Researcher: The target is dihydrofolate reductase from Gammaproteobacteria: MRYVSIIVAKSENNVIGSNGQLPWHLSEDLKKFKSITMGKPMIMGRNTFESIGKALPGRKNIILTRNLNYSAENVCIVNTIEKAIEACGEHKEIMIIGGGEIYKAFLGITNRLYLTNVDIEIEGDVFFPEINLSHWNLISREDYPRTTQRNIGFNMEILERC

The starting design is a 79-residue minibinder: SDAEYLLIFFRMMLKRTLKVLKMYIAKGDKKGVKKLLNGFKLNIKQFRKEFKELGDKKVTKEFERLLKKYVKKIKKALQ

Backbone model:
């Protein structure tokens, strides 16, 4: 079975950055992002790619944009969800890494969520869509409470669609 | 490299910090500004520790250059 997975970090009030990045450094989250996505195709919007600044190594980088004249080193440019999925080939899990418009576009066909829930309310202009939890099973949860070195708690959840 | 990977996310955190700072300033939310700047200071301490542990002098130099650039932008936004 193929997984279409969203990976995202969000605040208590559902704020996400253009690439799911909040203005806090969560070392465990960055390590998990790398380990979860390594060796898997990643689908992202142009704004997310431009925030990263280059293709992340070890992973196929697919940019979904209406502008097929857009180009960058070591990326695949596509203009439809269907072509983005085709570009992923035979991989068992494909990763949707943002931003907000890409999350919205893929949520309906997503069957796995990697959520980092950061225990803070923050101002923002891009939000993760509301999730109906009755359609999702909690597979795992790891809690990272506040410490003296990191004054923000968070948790990491994996959910799968029922 | 691990150091180059970390630098990508540091750059993204800097941009997001400045954007959120400007939102709090526009609202007149002084508590939000203080919370964000305190968080920023802790973030920088943690990044610096991690860059030191990774030991890539070229990347660490770029980290300090980017930090200096964004501290100037933050100070200007607070004026």
């Amino acid at each position: 079975m193929r997984y279409v997975s969203i990976i995202v970090a969000k605040s208590e009030n559902n704020v996400i950055g253009s690439n799911g990045q909040l203005p806090w450094h969560l070392s465990e989250d960055l390590k998990k992002f790398k380990s979860i996505t390594m060796g898997k195709p990643m689908i992202m919007g142009r704004n997310t790619f431009e925030s990263i600044g280059k293709a992340l190594p070890g992973r196929k980088n697919i940019i979904l944009t209406r502008n097929l004249n857009y180009s960058a080193e070591n990326v695949c440019i596509v203009n439809t969800i269907e072509k983005a999925i085709e570009a992923c080939g035979e991989h068992k899990e494909i990763m949707i890494i943002g931003g907000g418009e890409i999350y919205k576009a893929f949520l309906g066909i997503t069957n796995r969520l990697y959520l980092t829930n950061v225990d803070i309310e923050i101002e923002g202009d891009v939000f993760f869509p509301e999730i109906n939890l009755s359609h999702w099973n909690l597979i795992s949860r790891e809690d990272y409470p506040r410490t003296t070195q990191r004054n923000i708690g968070f948790n990491m959840e994996i959910l799968e669609r029922c | 490299s691990d150091a180059e990977y970390l630098l990508i996310f540091f750059r993204m955190m800097l941009k997001r910090t400045l954007k959120v700072l400007k939102m709090y300033i526009a609202k007149g939310d002084k508590k939000g500004v203080k919370k964000l700047l305190n968080g920023f200071k802790l973030n920088i301490k943690q990044f610096r520790k991690e860059f030191k542990e990774l030991g890539d002098k070229k990347v660490t130099k770029e980290f300090e250059r980017l930090l200096k650039k964004y501290v100037k932008k933050i100070k200007k936004a607070l004026q």

How does it sit?

Modeller: Every structure and binding effect here is computed, not measured. On binder helix 1, Y5, I8, F9 and M12 cover a patch including target L30, F33, K34 and I52. Further along, M13 and R16 meet the target loop around P23, and the helix ends against target I122 to D125. Helix 2 gathers N43, Q46, F47 and E50 around target H25. This design is our first baseline.

Researcher: What is your best estimate: does L6A/K19R/F47Y strengthen, weaken or preserve binding?

Modeller: It weakens it greatly, by this estimate. In the baseline, binder L6 grazes the target, K19 forms a salt bridge with target D125, and F47 rests against target H25. The variant has no reliable placement, so I can't single out a mutation.

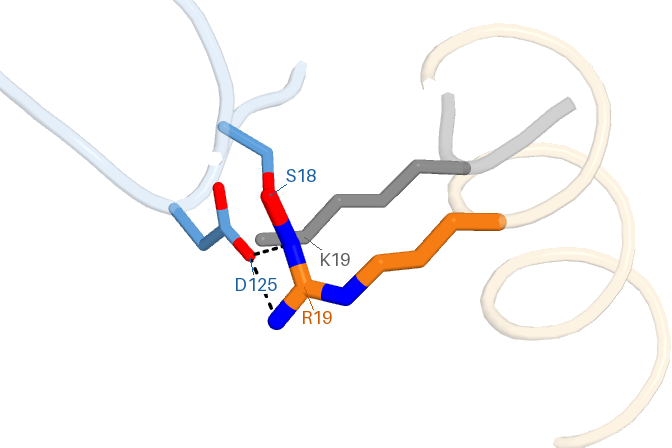
K19R beside target S18 and D125, with the old side chain gray, the new one orange and target residues blue. Dashes in these pictures mark polar contacts in a single prediction; a bond that most other predictions lack is treated as absent in the text.

Researcher: True or false: M13F/E50T weakens predicted binding.

Modeller: True, by a wide margin, and the pose becomes uncertain. Binder M13 normally touches target P23, while E50 hydrogen-bonds to target H25 and S27. Threonine may be too short to keep those bonds.

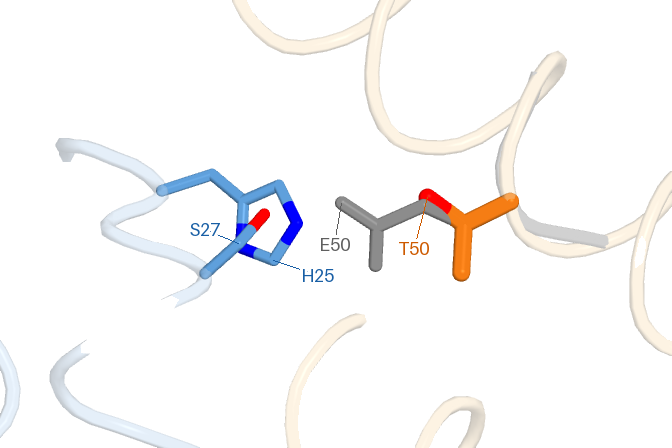
E50T near target H25 and S27, with the variant laid onto the baseline's pose.

Researcher: Does Y5D/Q46W improve binding, or is it a liability?

Modeller: It's a major predicted liability, with no convincing pose. Binder Y5 hydrogen-bonds to the backbone of target L30 and K34, and Q46 lies against target H25. Aspartate may lack the reach, or tryptophan may crowd the histidine.

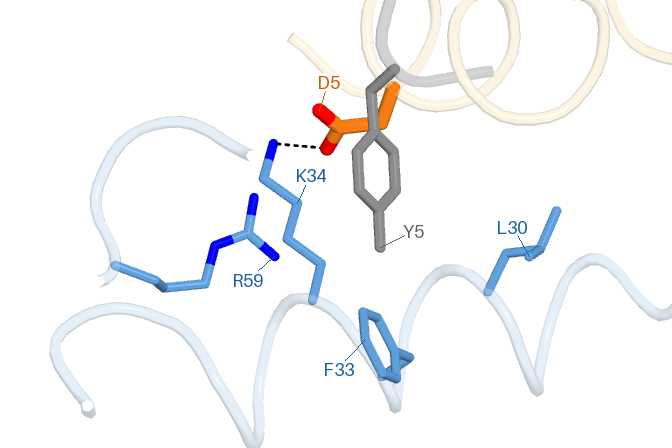
Y5D among target L30, F33, K34 and R59.

Researcher: Should I expect E4Q/M12Q to leave binding intact, or change it?

Modeller: Expect a change, much for the worse. Binder E4 only brushes target K54, but M12 nestles against target Q21, S51 and I52. A polar amide may suit that partly greasy spot poorly, though there's no dependable structure to check.

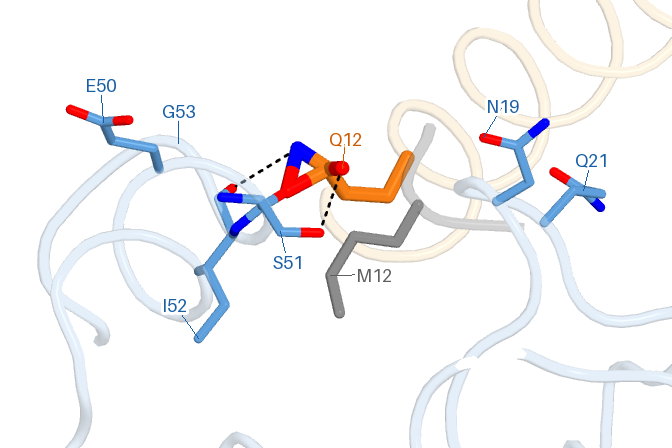
M12Q near target Q21, S51 and I52.

Researcher: Is the K19M/K27R/N43R variant a weaker or stronger partner?

Modeller: Far weaker, the prediction suggests, with no settled placement. Binder K19 and K27 pair with target D125 and E123, and N43 bonds to the backbone of target P23 and H25. Methionine can't form a salt bridge, and arginine may be too long to replace that asparagine.

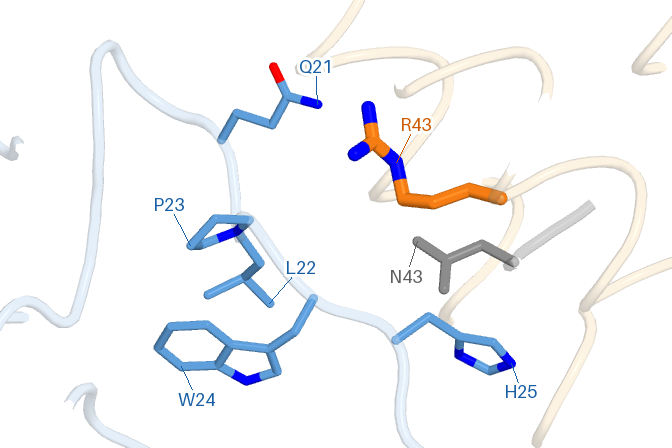
N43R beside target P23, W24 and H25.

Researcher: Would you estimate that I8Y/R16F/K27N strengthens, weakens or preserves binding?

Modeller: It weakens it sharply, by this estimate. Binder I8 leans on target I52 and K54, while R16 and K27 pair with target D125 and E123. Removing positive charges or adding bulky rings could hurt, but the new contacts are too uncertain to tell.

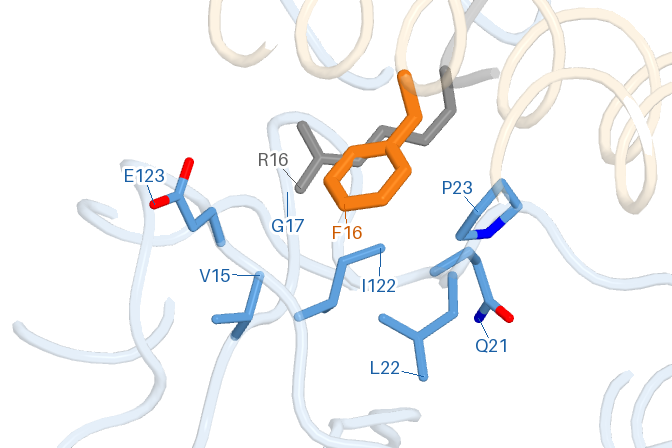
R16F near target G17, L22 and P23.

Researcher: True or false: Y5E/M13F makes the starting design a weaker binder.

Modeller: False, it's predicted to be stronger, and becomes the baseline. Binder E5 trades tyrosine's backbone bonds for a salt bridge with target R59, lying along target K34 and L56. Glutamate may reach where the earlier aspartate can't. Binder F13 touches target W24 as well as P23, and binder I8 and F9 both gain target L56. Since M13F is acceptable here, E50T looks the likelier culprit in the second trial.

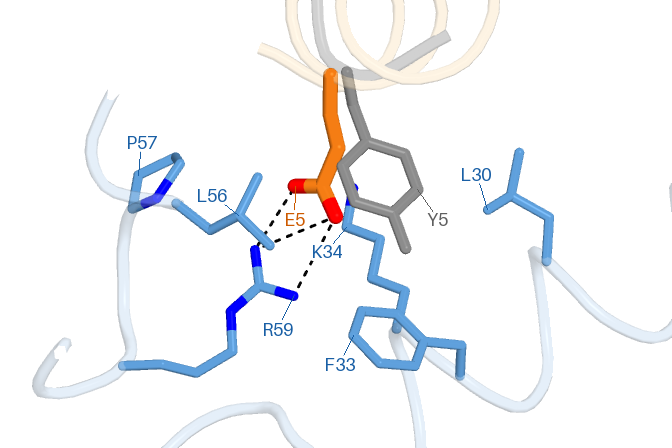
Y5E among target K34, L56 and R59.

Researcher: Is Q46M/F47R/E50D an improvement or a liability?

Modeller: A severe liability in the prediction, leaving no trustworthy pose. All three original side chains touch target H25, and binder Q46 and E50 also hydrogen-bond to target S27. Removing an amide, adding a positive charge and shortening the acid plausibly dismantles that cluster.

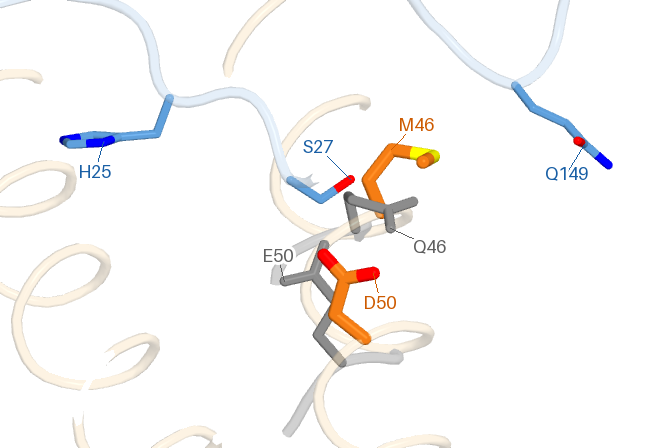
Q46M/E50D near target H25, S27 and Q149.

Researcher: Should I expect I8L/F47Y to change binding?

Modeller: Expect it to stay about the same, so the baseline stands. Binder L8 keeps target I52 and K54 but loses L56, while binder Y47 adds a hydrogen bond to target H25. These small changes may offset each other.

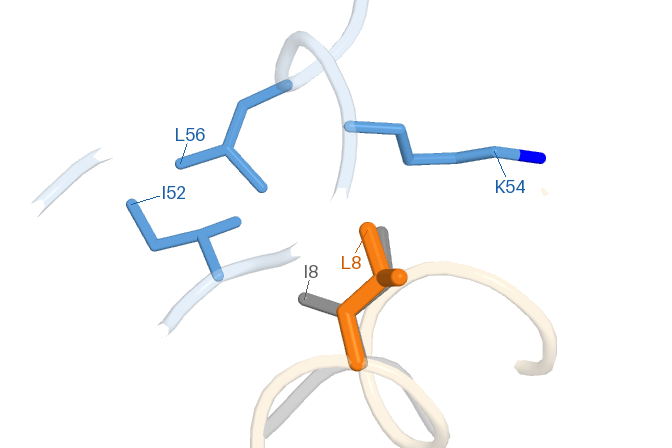
I8L beside target I52, K54 and L56.

Researcher: Does D2A/L6S/K19N make a weaker or stronger partner?

Modeller: Much weaker, as modelled. The salt bridges from binder D2 to target K34 and binder K19 to target D125 disappear, and all three new side chains hardly reach the target. Binder K35 and N43 also lose bonds to the target backbone, suggesting wider loosening.

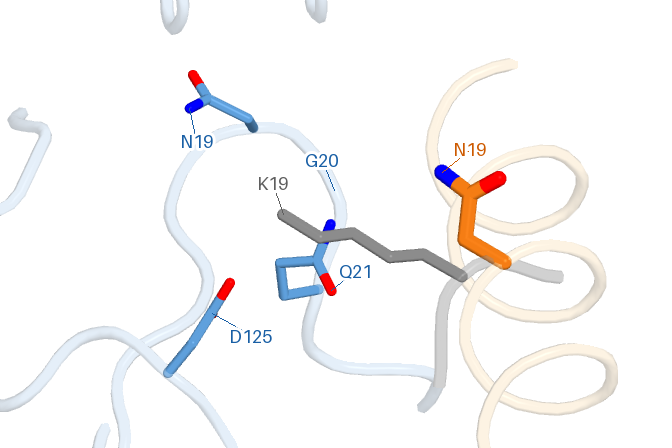
Binder K19N near target N19, Q21 and D125.

Researcher: What's your estimate for L6N/F13K/F47L: strengthened, weakened or preserved binding?

Modeller: Strengthened, by this estimate, and all three mutations carry forward. Unlike the loosely touching leucine, binder N6 rests on target L30 and hydrogen-bonds to target K34. Where F13 offers only packing, binder K13 bonds to target Q21 and the backbone of L22 and W24, whose carbonyls would suit lysine's amine. Binder L47 still touches target H25. No one mutation can take the credit.

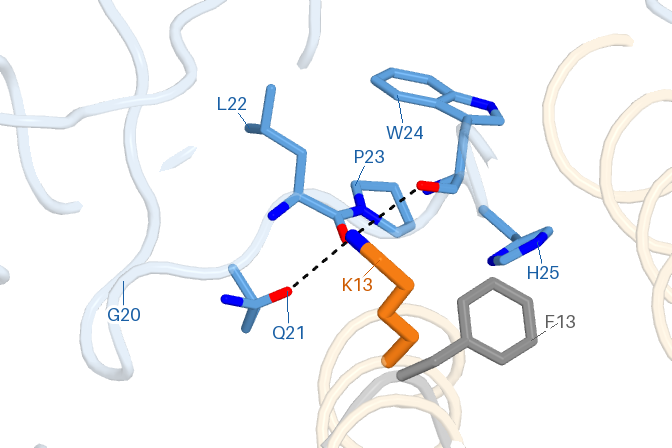
F13K beside target Q21, L22, W24 and H25.

Researcher: True or false: R16E/K19H weakens binding.

Modeller: False, predicted binding strengthens, making this the baseline. Both salt bridges to target D125 go, but binder E16 keeps arginine's packing and hydrogen-bonds to the side chains and backbone of target S18 and N19. Binder H19 bonds to target S18 and D125. The loop's hydrogen-bond donors seem to welcome a carboxylate, although the two mutations aren't separated.

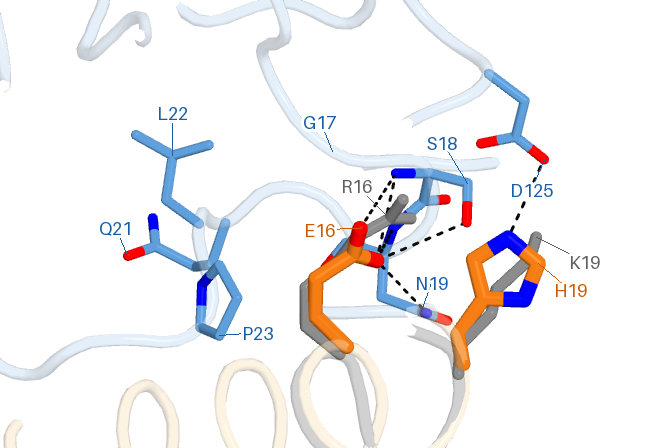
R16E/K19H near target S18, N19 and D125.

Researcher: Does N6F/K13V/Y24N help binding, or is it a liability?

Modeller: It's a predicted liability. Binder F6 gains contacts around target H25 and K31 but gives up the bond to target K34. Binder V13 keeps lysine's packing without its hydrogen bonds, and N24 loses tyrosine's bond to the target E123 backbone. The extra packing apparently can't cover those losses.

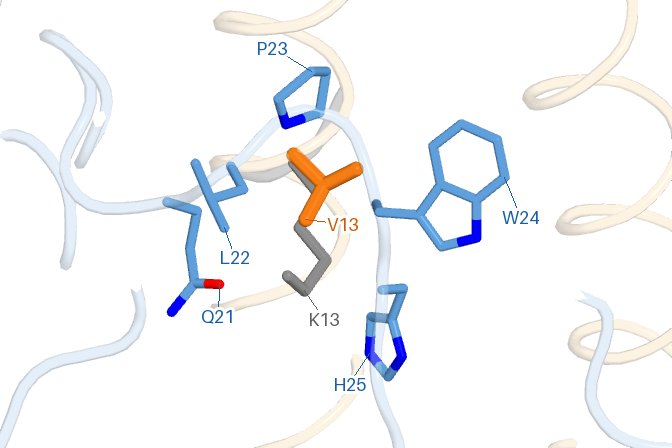
K13V beside target Q21, P23, W24 and H25.

Researcher: Should K13L/F40Y leave binding intact, or change it?

Modeller: It should leave predicted binding roughly intact, and the baseline stays. Binder L13 lies against target P23, W24 and H25 without lysine's bonds, and binder position 40 has no steady contact either way. So those bonds look dispensable, perhaps because binder F9 and N43 gain others, to target Q21 and P23.

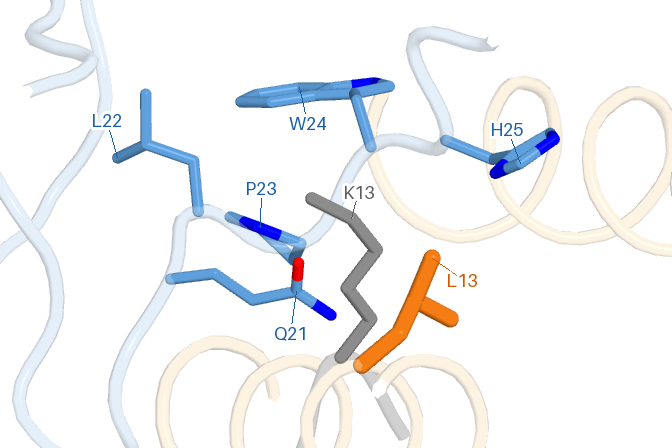
K13L beside target P23, W24 and H25.

Researcher: Is E16T/L42Q a weaker or stronger partner?

Modeller: Apparently neither, as computed, so it isn't adopted. Binder T16 loses the bonds to target S18, but keeps one to target N19 and adds one to the target Q21 backbone. Binder Q42 swaps packing against target N151 for a bond to its backbone. These alternatives may compensate.

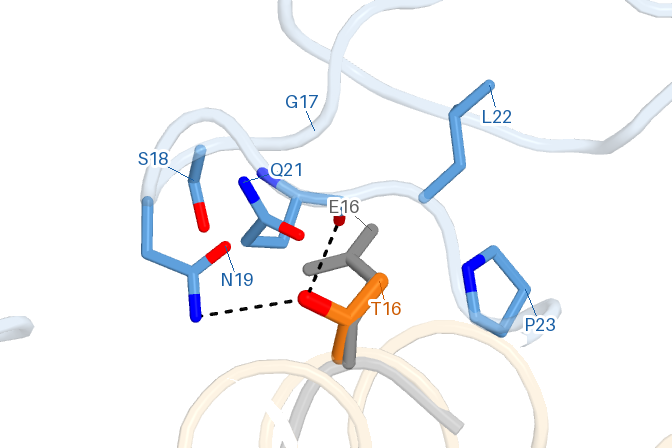
E16T near target S18, N19 and Q21.

Researcher: And your estimate for E16N/M23F/L42I: does it strengthen, weaken or preserve binding?

Modeller: It weakens it, by this estimate. Binder N16 bonds only to the target Q21 backbone, losing glutamate's packing and its bonds to target S18 and N19. Binder F23 adds target D125 to methionine's contacts, and I42 still meets target N151, so I suspect position 16.

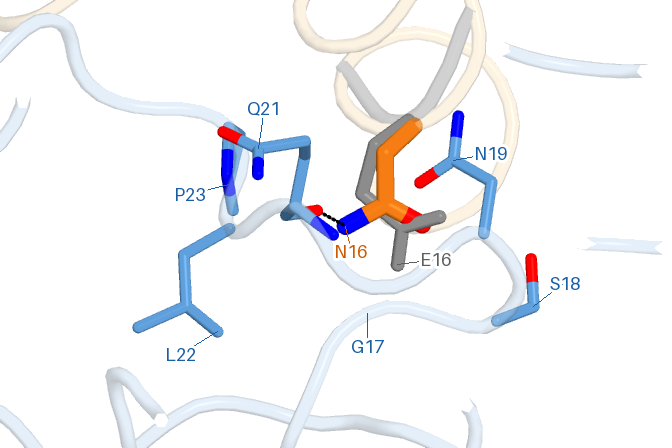
E16N near target S18, N19 and Q21.

Researcher: Which design is best overall?

Modeller: The one carrying Y5E/L6N/M13K/R16E/K19H/F47L. It has a confidently modelled interface and is predicted to bind far better than the start. Its sequence is: SDAEENLIFFRMKLKETLHVLKMYIAKGDKKGVKKLLNGFKLNIKQLRKEFKELGDKKVTKEFERLLKKYVKKIKKALQ

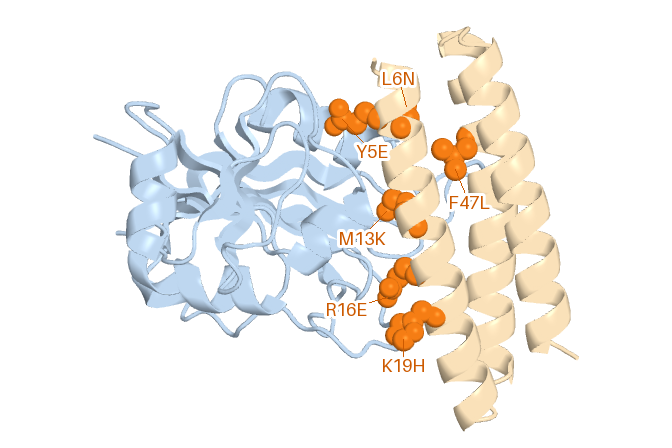
The final complex, with the target pale blue, the binder pale orange and side chains that differ from the start as orange spheres.

Researcher: What does this target want from a binder?

Modeller: Every trial combines mutations, so individual preferences are inferences. The predictions favor hydrophobic binder residues at 8, 9 and 12, against target L30, F33, I52 and L56. Beside them, they favor D2 and N6 facing target K34, and a glutamate at 5 reaching target R59.

Along the target's loops, binder position 16 does best when it both packs and hydrogen-bonds to target N19, as glutamate and threonine do. Histidine at binder 19 links target S18 and D125, while binder Y24 and K27 hold target E123. Binder 13 accepts lysine or leucine against target W24. On helix 2, the predictions favor keeping N43, Q46 and E50 near target H25, with leucine or an aromatic ring at 47.

They disfavor combinations that shorten binder E50, put arginine at 43 or 47 or tryptophan at 46, make position 12 polar, or remove salt bridges without supplying new contacts.